Designing a minibinder against a strand edge and helical face of TusB

An exposed strand edge needs partners for its backbone hydrogen bonds, while a greasy helical face needs nonpolar side chains of the right shape. This site on TusB, a sulfurtransferase complex subunit from Denitrificimonas caeni, asks a binder to supply both.

The target sequence is: MTTLHILNAAAAQSTQLQSCLRFLSAEDAILLCGEAVQALRAQSLAAQQLLACEQTYALYALEEDVLARGIDATAMPVTLVDYPAFVALTLTYTRVNSWT

The starting 93-residue minibinder is: MKLIRIFSVRRPNLDFERLYKGLVVFLVFWRDLSDEELERIFEFAGADYEEVKEVAEELLEFFFRNAGDEYLIQIEKDDGNLTITIYRIEEEQ

In silico complex, binder last:
Amino acid sequence: MTTLHILNAAAAQSTQLQSCLRFLSAEDAILLCGEAVQALRAQSLAAQQLLACEQTYALYALEEDVLARGIDATAMPVTLVDYPAFVALTLTYTRVNSWT
Amino acid sequence: MKLIRIFSVRRPNLDFERLYKGLVVFLVFWRDLSDEELERIFEFAGADYEEVKEVAEELLEFFFRNAGDEYLIQIEKDDGNLTITIYRIEEEQ
Repeated sequence: MTTLHILNAAAAQSTQLQSCLRFLSAEDAILLCGEAVQALRAQSLAAQQLLACEQTYALYALEEDVLARGIDATAMPVTLVDYPAFVALTLTYTRVNSWT
Repeated sequence: MKLIRIFSVRRPNLDFERLYKGLVVFLVFWRDLSDEELERIFEFAGADYEEVKEVAEELLEFFFRNAGDEYLIQIEKDDGNLTITIYRIEEEQ
């Protein structure tokens, strides 16, 4: 069983990222949307936590939210997805965890 | 983390994949987007809000009664059934 974890709040203002990383299993994925995309700023503590995680996982972010905030995510191992691609991702996982 | 509620969703006369997509879109975006924005995402997803409306209303009533907390909402597919499980996220002092 693999899980798609979706985060939508900034790490500095919620426990979402820390809780998600504690529940992360190998071959899971994380998708960042809303204010959670701030974790893609390369100098942020959240970016360091994502990179330091022992589990192997795929990292995604909603492109609209990244572009709206002017974030340069080229240094992060992230795949940007639009809304249709986001929906397709949800179909490939048997479980979706929305951290809200 | 504390288990709060489990919903079992069975709609055998509806397209299962379309129902699943609608529920996921609703659960991810309902707090952050206007009704108009949410409708647009439903269109992108090929989902139908009317199909999820009854479940969505039950979930909104639950969240209204329990406002102010952070939640983990887990959606699982198993053998043509959907289970939505809600946990409250607790902070340590």

The binder's second strand pairs with the target's edge from Thr94 to Thr100, and its first two helices cover target Tyr83, Phe86, Val87, Thr90 and Leu91. All structures and outcomes here are computed, and none has been confirmed by experiment. Every change is in the binder, and each variant is compared with the parent sequence, the best design up to that point.

What happens with tyrosine in place of Lys21, glutamine in place of Phe44 and valine in place of Ile73? Predicted affinity decreases. Tyr21 keeps lysine's contacts, but polar Gln44 only grazes target Tyr83, and the shorter Val73 no longer reaches target Thr100. Either loss of packing could be responsible.

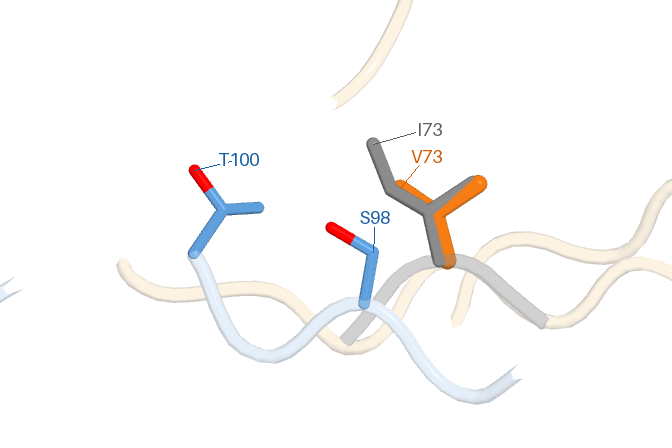
Valine in place of binder Ile73 near target Ser98 and Thr100, with the old side chain gray, the new one orange and target residues blue. These views use one predicted model apiece and draw its polar contacts as dashes; the text counts only contacts that most of the models share.

How about lysine in place of Val25, lysine in place of Arg31 and glutamate in place of Asp69? The combination is computed to be unfavorable. All three positions were marginal contacts, but Lys25 brings a charge close to a nonpolar patch, and binder Ile41 and Ala45 lose their hold on target Tyr83 and Val87. The helices may sit less snugly.

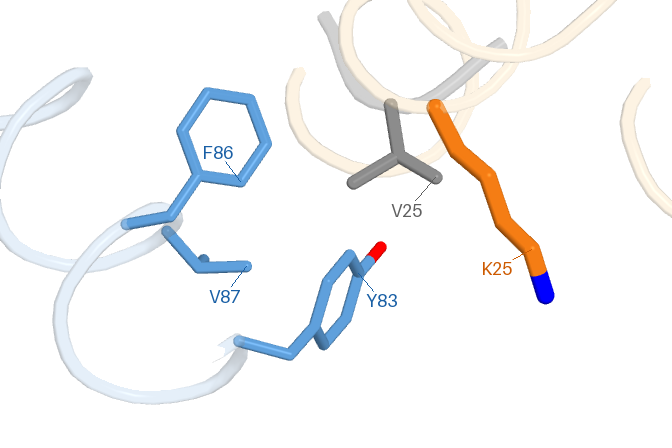
Lysine in place of binder Val25, with target Tyr83, Phe86 and Val87.

What of leucine in place of Lys21, threonine in place of Leu27 and tyrosine in place of Gln74? Predicted affinity decreases sharply. Leu21 adds contact with target Thr90, and Thr27 remains peripheral. Tyr74 still lies against target Arg95 but lacks glutamine's hydrogen bond to target Asn97, a plausible part of the cost.

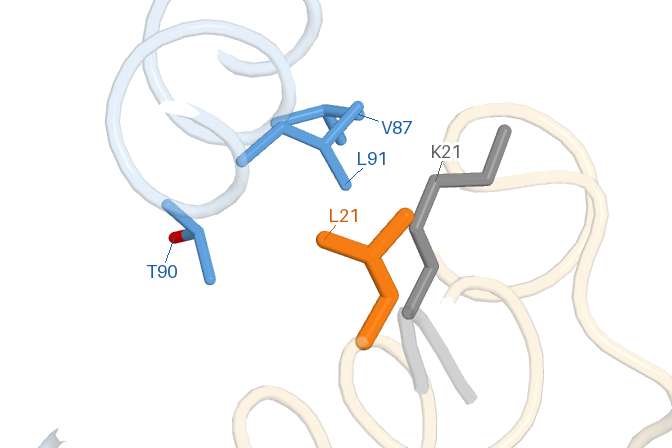
Leucine in place of binder Lys21, with target Val87, Thr90 and Leu91.

How does the binder fare with aspartate in place of Glu17, glutamate in place of Arg31 and isoleucine in place of Leu72? This variant is computed to be unfavorable. Asp17 still meets target Leu91, Ile72 still meets target Asn97 and Trp99, and position 31 loses only a glancing touch. The contacts offer little explanation.

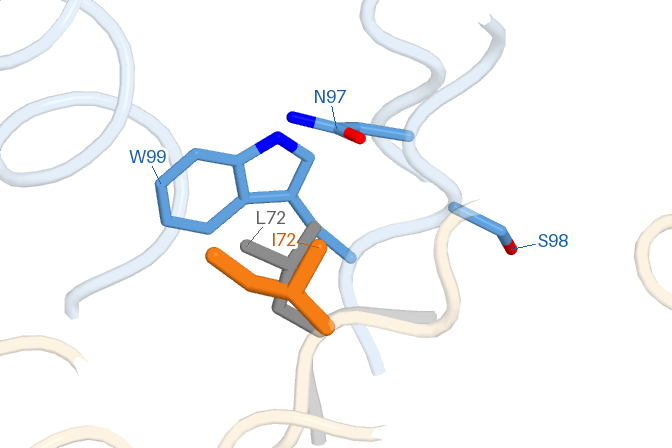
Isoleucine in place of binder Leu72, with target Asn97, Ser98 and Trp99.

What follows from alanine in place of Val24, serine in place of Ile41 and leucine in place of Ile73? Predicted affinity decreases by a wide margin. Ala24 loses target Val96, Leu73 loses target Thr100, and Ser41 offers target Tyr83 a small polar group where a hydrophobic one stood. Thinner packing in several places probably adds up.

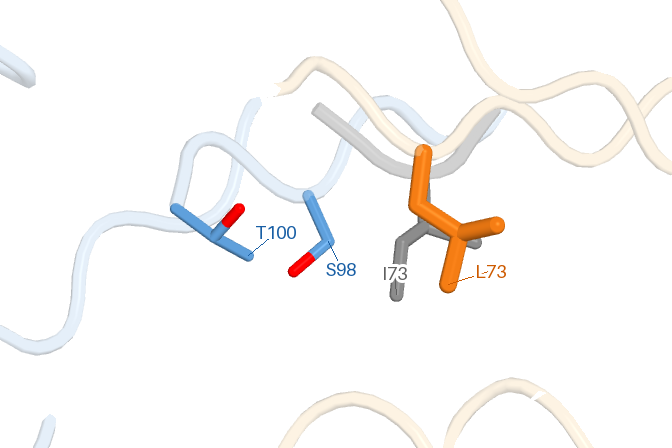
Leucine in place of binder Ile73, with target Ser98 and Thr100.

And asparagine in place of Asp69, aspartate in place of Gln74 and tyrosine in place of Ile89? Together they are computed to be strongly unfavorable. Asn69 drifts from the target, and Tyr89 keeps contact with target Trp99. Asp74 trades the hydrogen bond to target Asn97 for a salt bridge to target Arg95. Binder Glu76 already pairs with that arginine in the parent sequence, so another acid may add little.

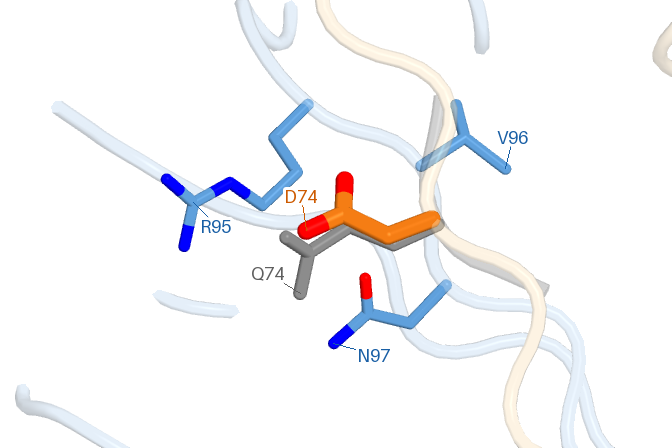
Aspartate in place of binder Gln74, with target Arg95, Val96 and Asn97.

What does leucine in place of Phe44 do alone? Predicted affinity increases, and this variant becomes the parent sequence. Leucine rests against target Tyr83, as phenylalanine did. Nearby, binder Arg40 gains a salt bridge to target Glu64 and binder Phe29 reaches target Cys33, although binder Lys77 loses its backbone pairing with target Thr94. A smaller side chain that is still nonpolar may let the helices settle better.

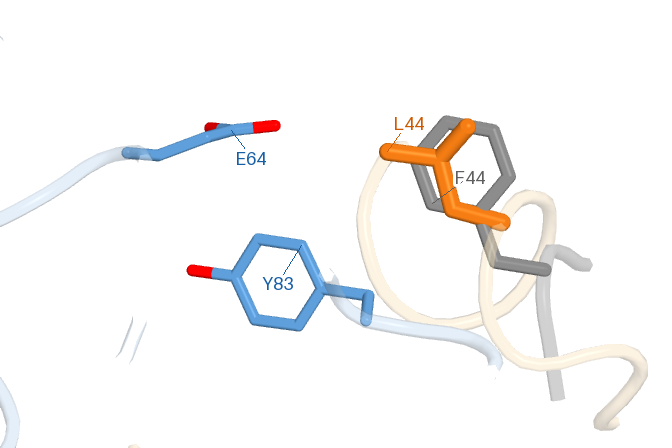
Leucine in place of binder Phe44, with target Glu64 and Tyr83.

What about methionine in place of Tyr20, proline in place of Leu72 and arginine in place of Ile73? There is a large decrease in predicted affinity. Met20 loses tyrosine's packing and hydrogen bond at target Thr90, Pro72 loses target Asn97, and Arg73 loses target Thr100. Proline also lacks a backbone NH and generally suits strands poorly.

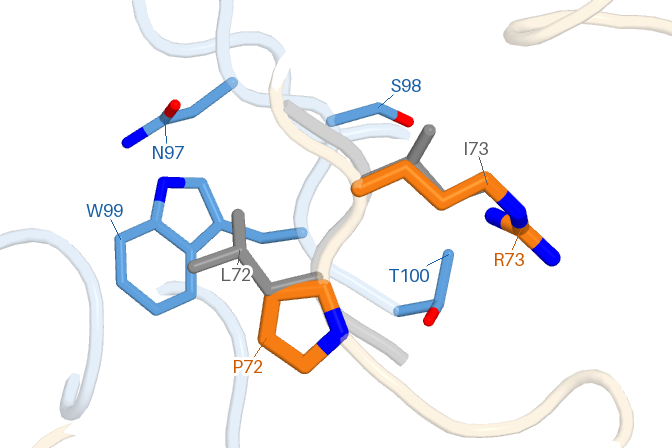
Proline in place of binder Leu72 and arginine in place of Ile73, with target Asn97 through Thr100.

What comes of lysine in place of Leu33, lysine in place of Glu39 and arginine in place of Lys77? The set is computed to be favorable, and all three changes join the parent sequence. Lys33 skims target Asp65 and Tyr83, while Lys39 makes no lasting contact. Where Lys77 bonded to the backbone of target Tyr93, Arg77 also reaches that of Leu91, and binder Tyr20 gains a further hydrogen bond to target Thr90. Arginine's broad guanidinium group suits backbone carbonyls at a helix end, but its share of the gain is not isolated.

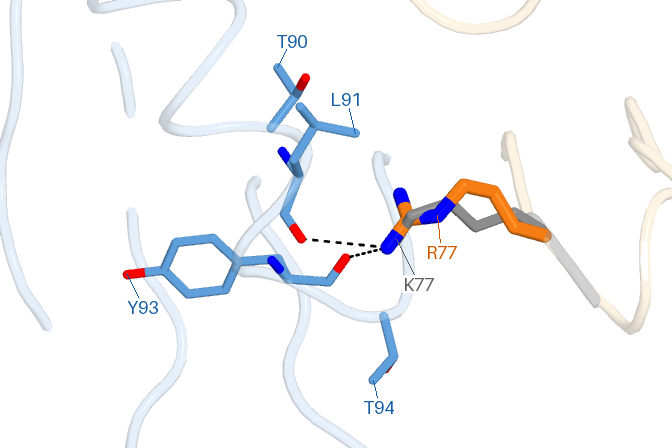
Arginine in place of binder Lys77, with target Thr90, Leu91, Tyr93 and Thr94.

How does the strand respond to leucine in place of Tyr71, valine in place of Leu72 and phenylalanine in place of Ile75? Predicted affinity decreases. All three positions keep their target partners, but binder Val24 and Ala45 lose target Phe86 and Val87. Reshaping the strand may disturb the neighboring helices.

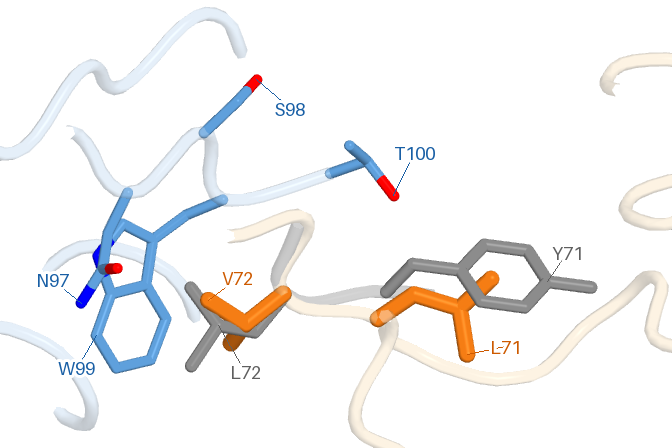
Leucine in place of binder Tyr71 and valine in place of Leu72, with target Asn97 through Thr100.

What is the effect of lysine in place of Tyr20 by itself? The change is computed to be unfavorable. Lysine bonds to the backbone of target Thr90 and Tyr93, but gives up tyrosine's packing and additional hydrogen bond at Thr90. Binder Arg77 also loses its bond to target Tyr93. A flexible amine seems a poor substitute for a ring that both fills space and bonds.

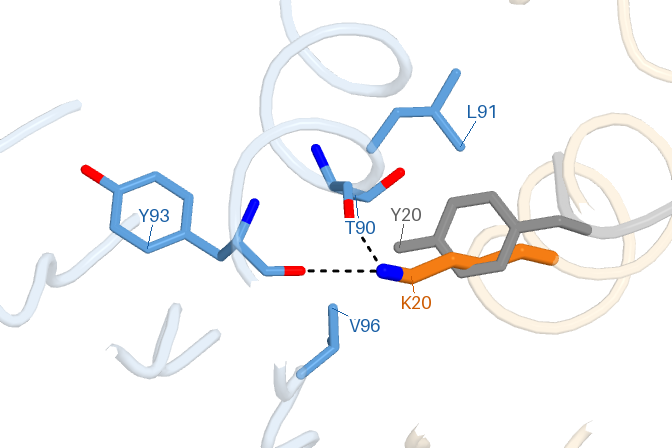
Lysine in place of binder Tyr20, with target Thr90, Leu91, Tyr93 and Val96.

What if lysine in place of Tyr20 comes with lysine in place of Glu17 and arginine in place of Glu54? Again, predicted affinity decreases. Lys17 touches target Leu91 as glutamate did, and Arg54 stays clear of the target. Lys20 repeats its earlier pattern, so the missing ring could be explanation enough.

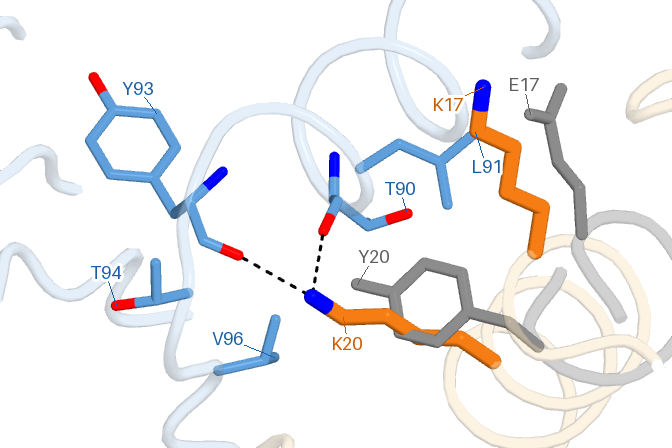
Lysines in place of binder Glu17 and Tyr20, with target Thr90, Leu91, Tyr93 and Thr94.

What does valine in place of Leu72 do on its own? It is computed to be unfavorable. Valine still touches target Asn97 and Trp99, while contacts shift elsewhere, with binder Phe29 losing target Cys33 and binder Ile75 no longer packing against target Val96. Since the isoleucine and proline variants also fell short, leucine's particular shape may fit best here.

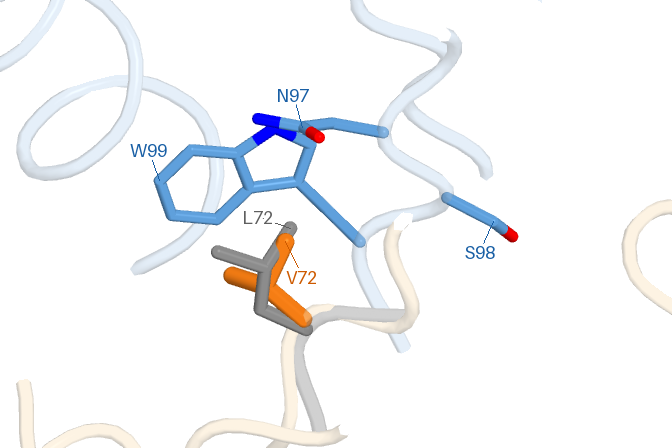
Valine in place of binder Leu72, with target Asn97, Ser98 and Trp99.

Does arginine in place of Lys2 matter? Predicted affinity is essentially unchanged, and the parent sequence keeps its lysine. Neither side chain engages the target. Binder Tyr20 loses its additional hydrogen bond to target Thr90, suggesting that this bond alone counts for little.

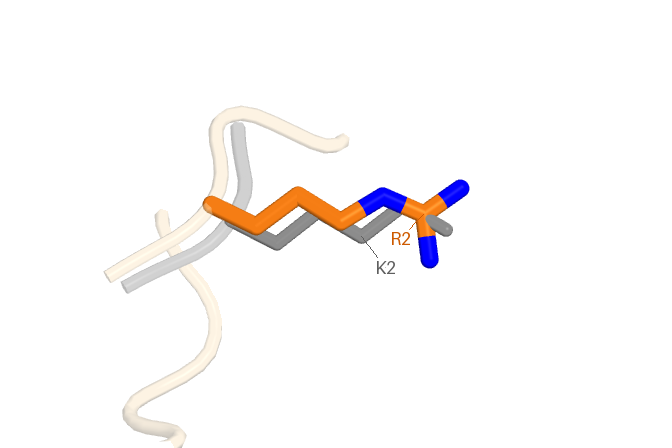
Arginine in place of binder Lys2, with no target residue close enough to draw.

What results from methionine in place of Phe29, glutamine in place of Tyr71 and tyrosine in place of Arg77? Predicted affinity decreases steeply. Gln71 keeps the strand pairing and adds a bond to target Gln16, but Met29 loses target Cys33 and Leu62. Tyr77 pairs with target Thr94 through its backbone while lacking arginine's bonds to Leu91 and Tyr93. Both helix packing and polar anchoring appear to suffer.

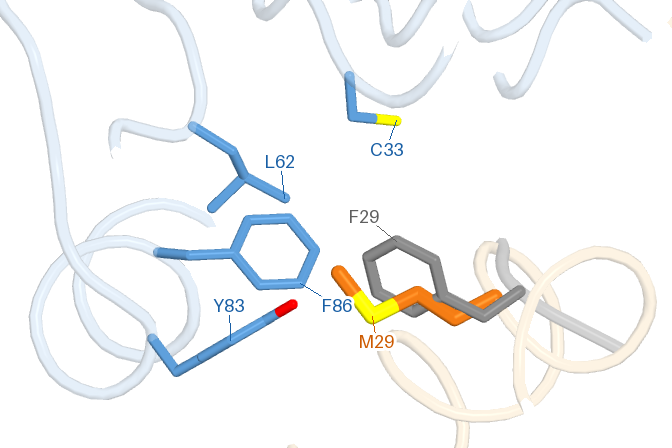
Methionine in place of binder Phe29, with target Cys33, Leu62, Tyr83 and Phe86.

What about phenylalanine in place of Leu44, valine in place of Ile75 and leucine in place of Arg77? This combination is computed to be highly unfavorable. Phe44 adds contact with target Pro84 but undoes an earlier favorable change, and Val75 keeps only its backbone pairing with target Val96. Leu77 pairs with target Thr94, yet its side chain cannot replace arginine's hydrogen bonds. Each change could contribute.

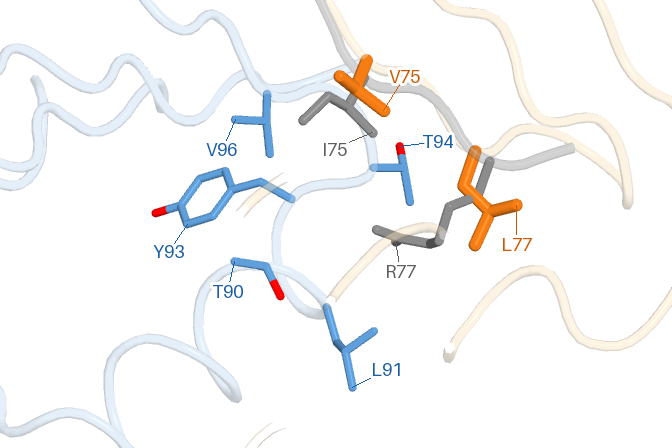
Valine in place of binder Ile75 and leucine in place of Arg77, with target Thr90, Leu91, Tyr93, Thr94 and Val96.

The best design overall carries Lys33, Lys39, Leu44 and Arg77. Its interface is confidently modelled, and its predicted affinity is far higher than that of the starting design.

Its sequence is: MKLIRIFSVRRPNLDFERLYKGLVVFLVFWRDKSDEELKRIFELAGADYEEVKEVAEELLEFFFRNAGDEYLIQIERDDGNLTITIYRIEEEQ

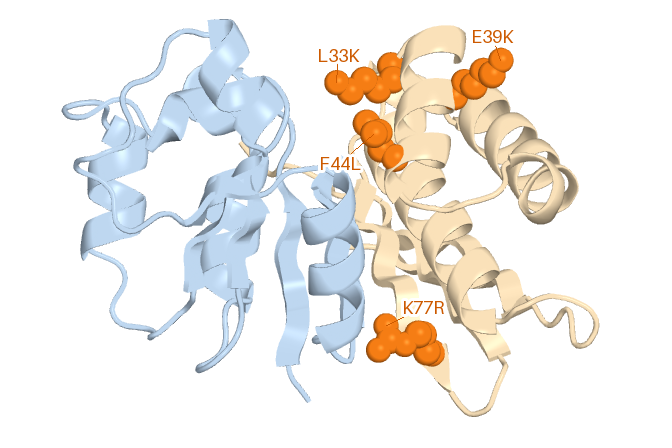
The final complex, with the target pale blue, the binder pale orange and side chains that differ from the start as orange spheres.

Along the target's edge, the predictions favor an unbroken binder strand, with Tyr71, Ile73 and Ile75 pairing with target Thr100, Ser98 and Val96. They favor leucine at binder position 72 against target Trp99 and, less certainly, glutamine at 74 for target Asn97 and arginine at 77 for the backbone of target Leu91 and Tyr93.

On the helical face, they favor tyrosine at binder position 20 against target Thr90 and Leu91, and leucine over phenylalanine at 44 against target Tyr83, with nonpolar Val24, Phe29 and Ile41 alongside. Single changes argue against lysine at 20 and valine at 72. Combined changes suggest also avoiding proline in the strand, smaller or polar residues at the helix packing positions, and side chains at 77 that cannot reproduce arginine's hydrogen bonds.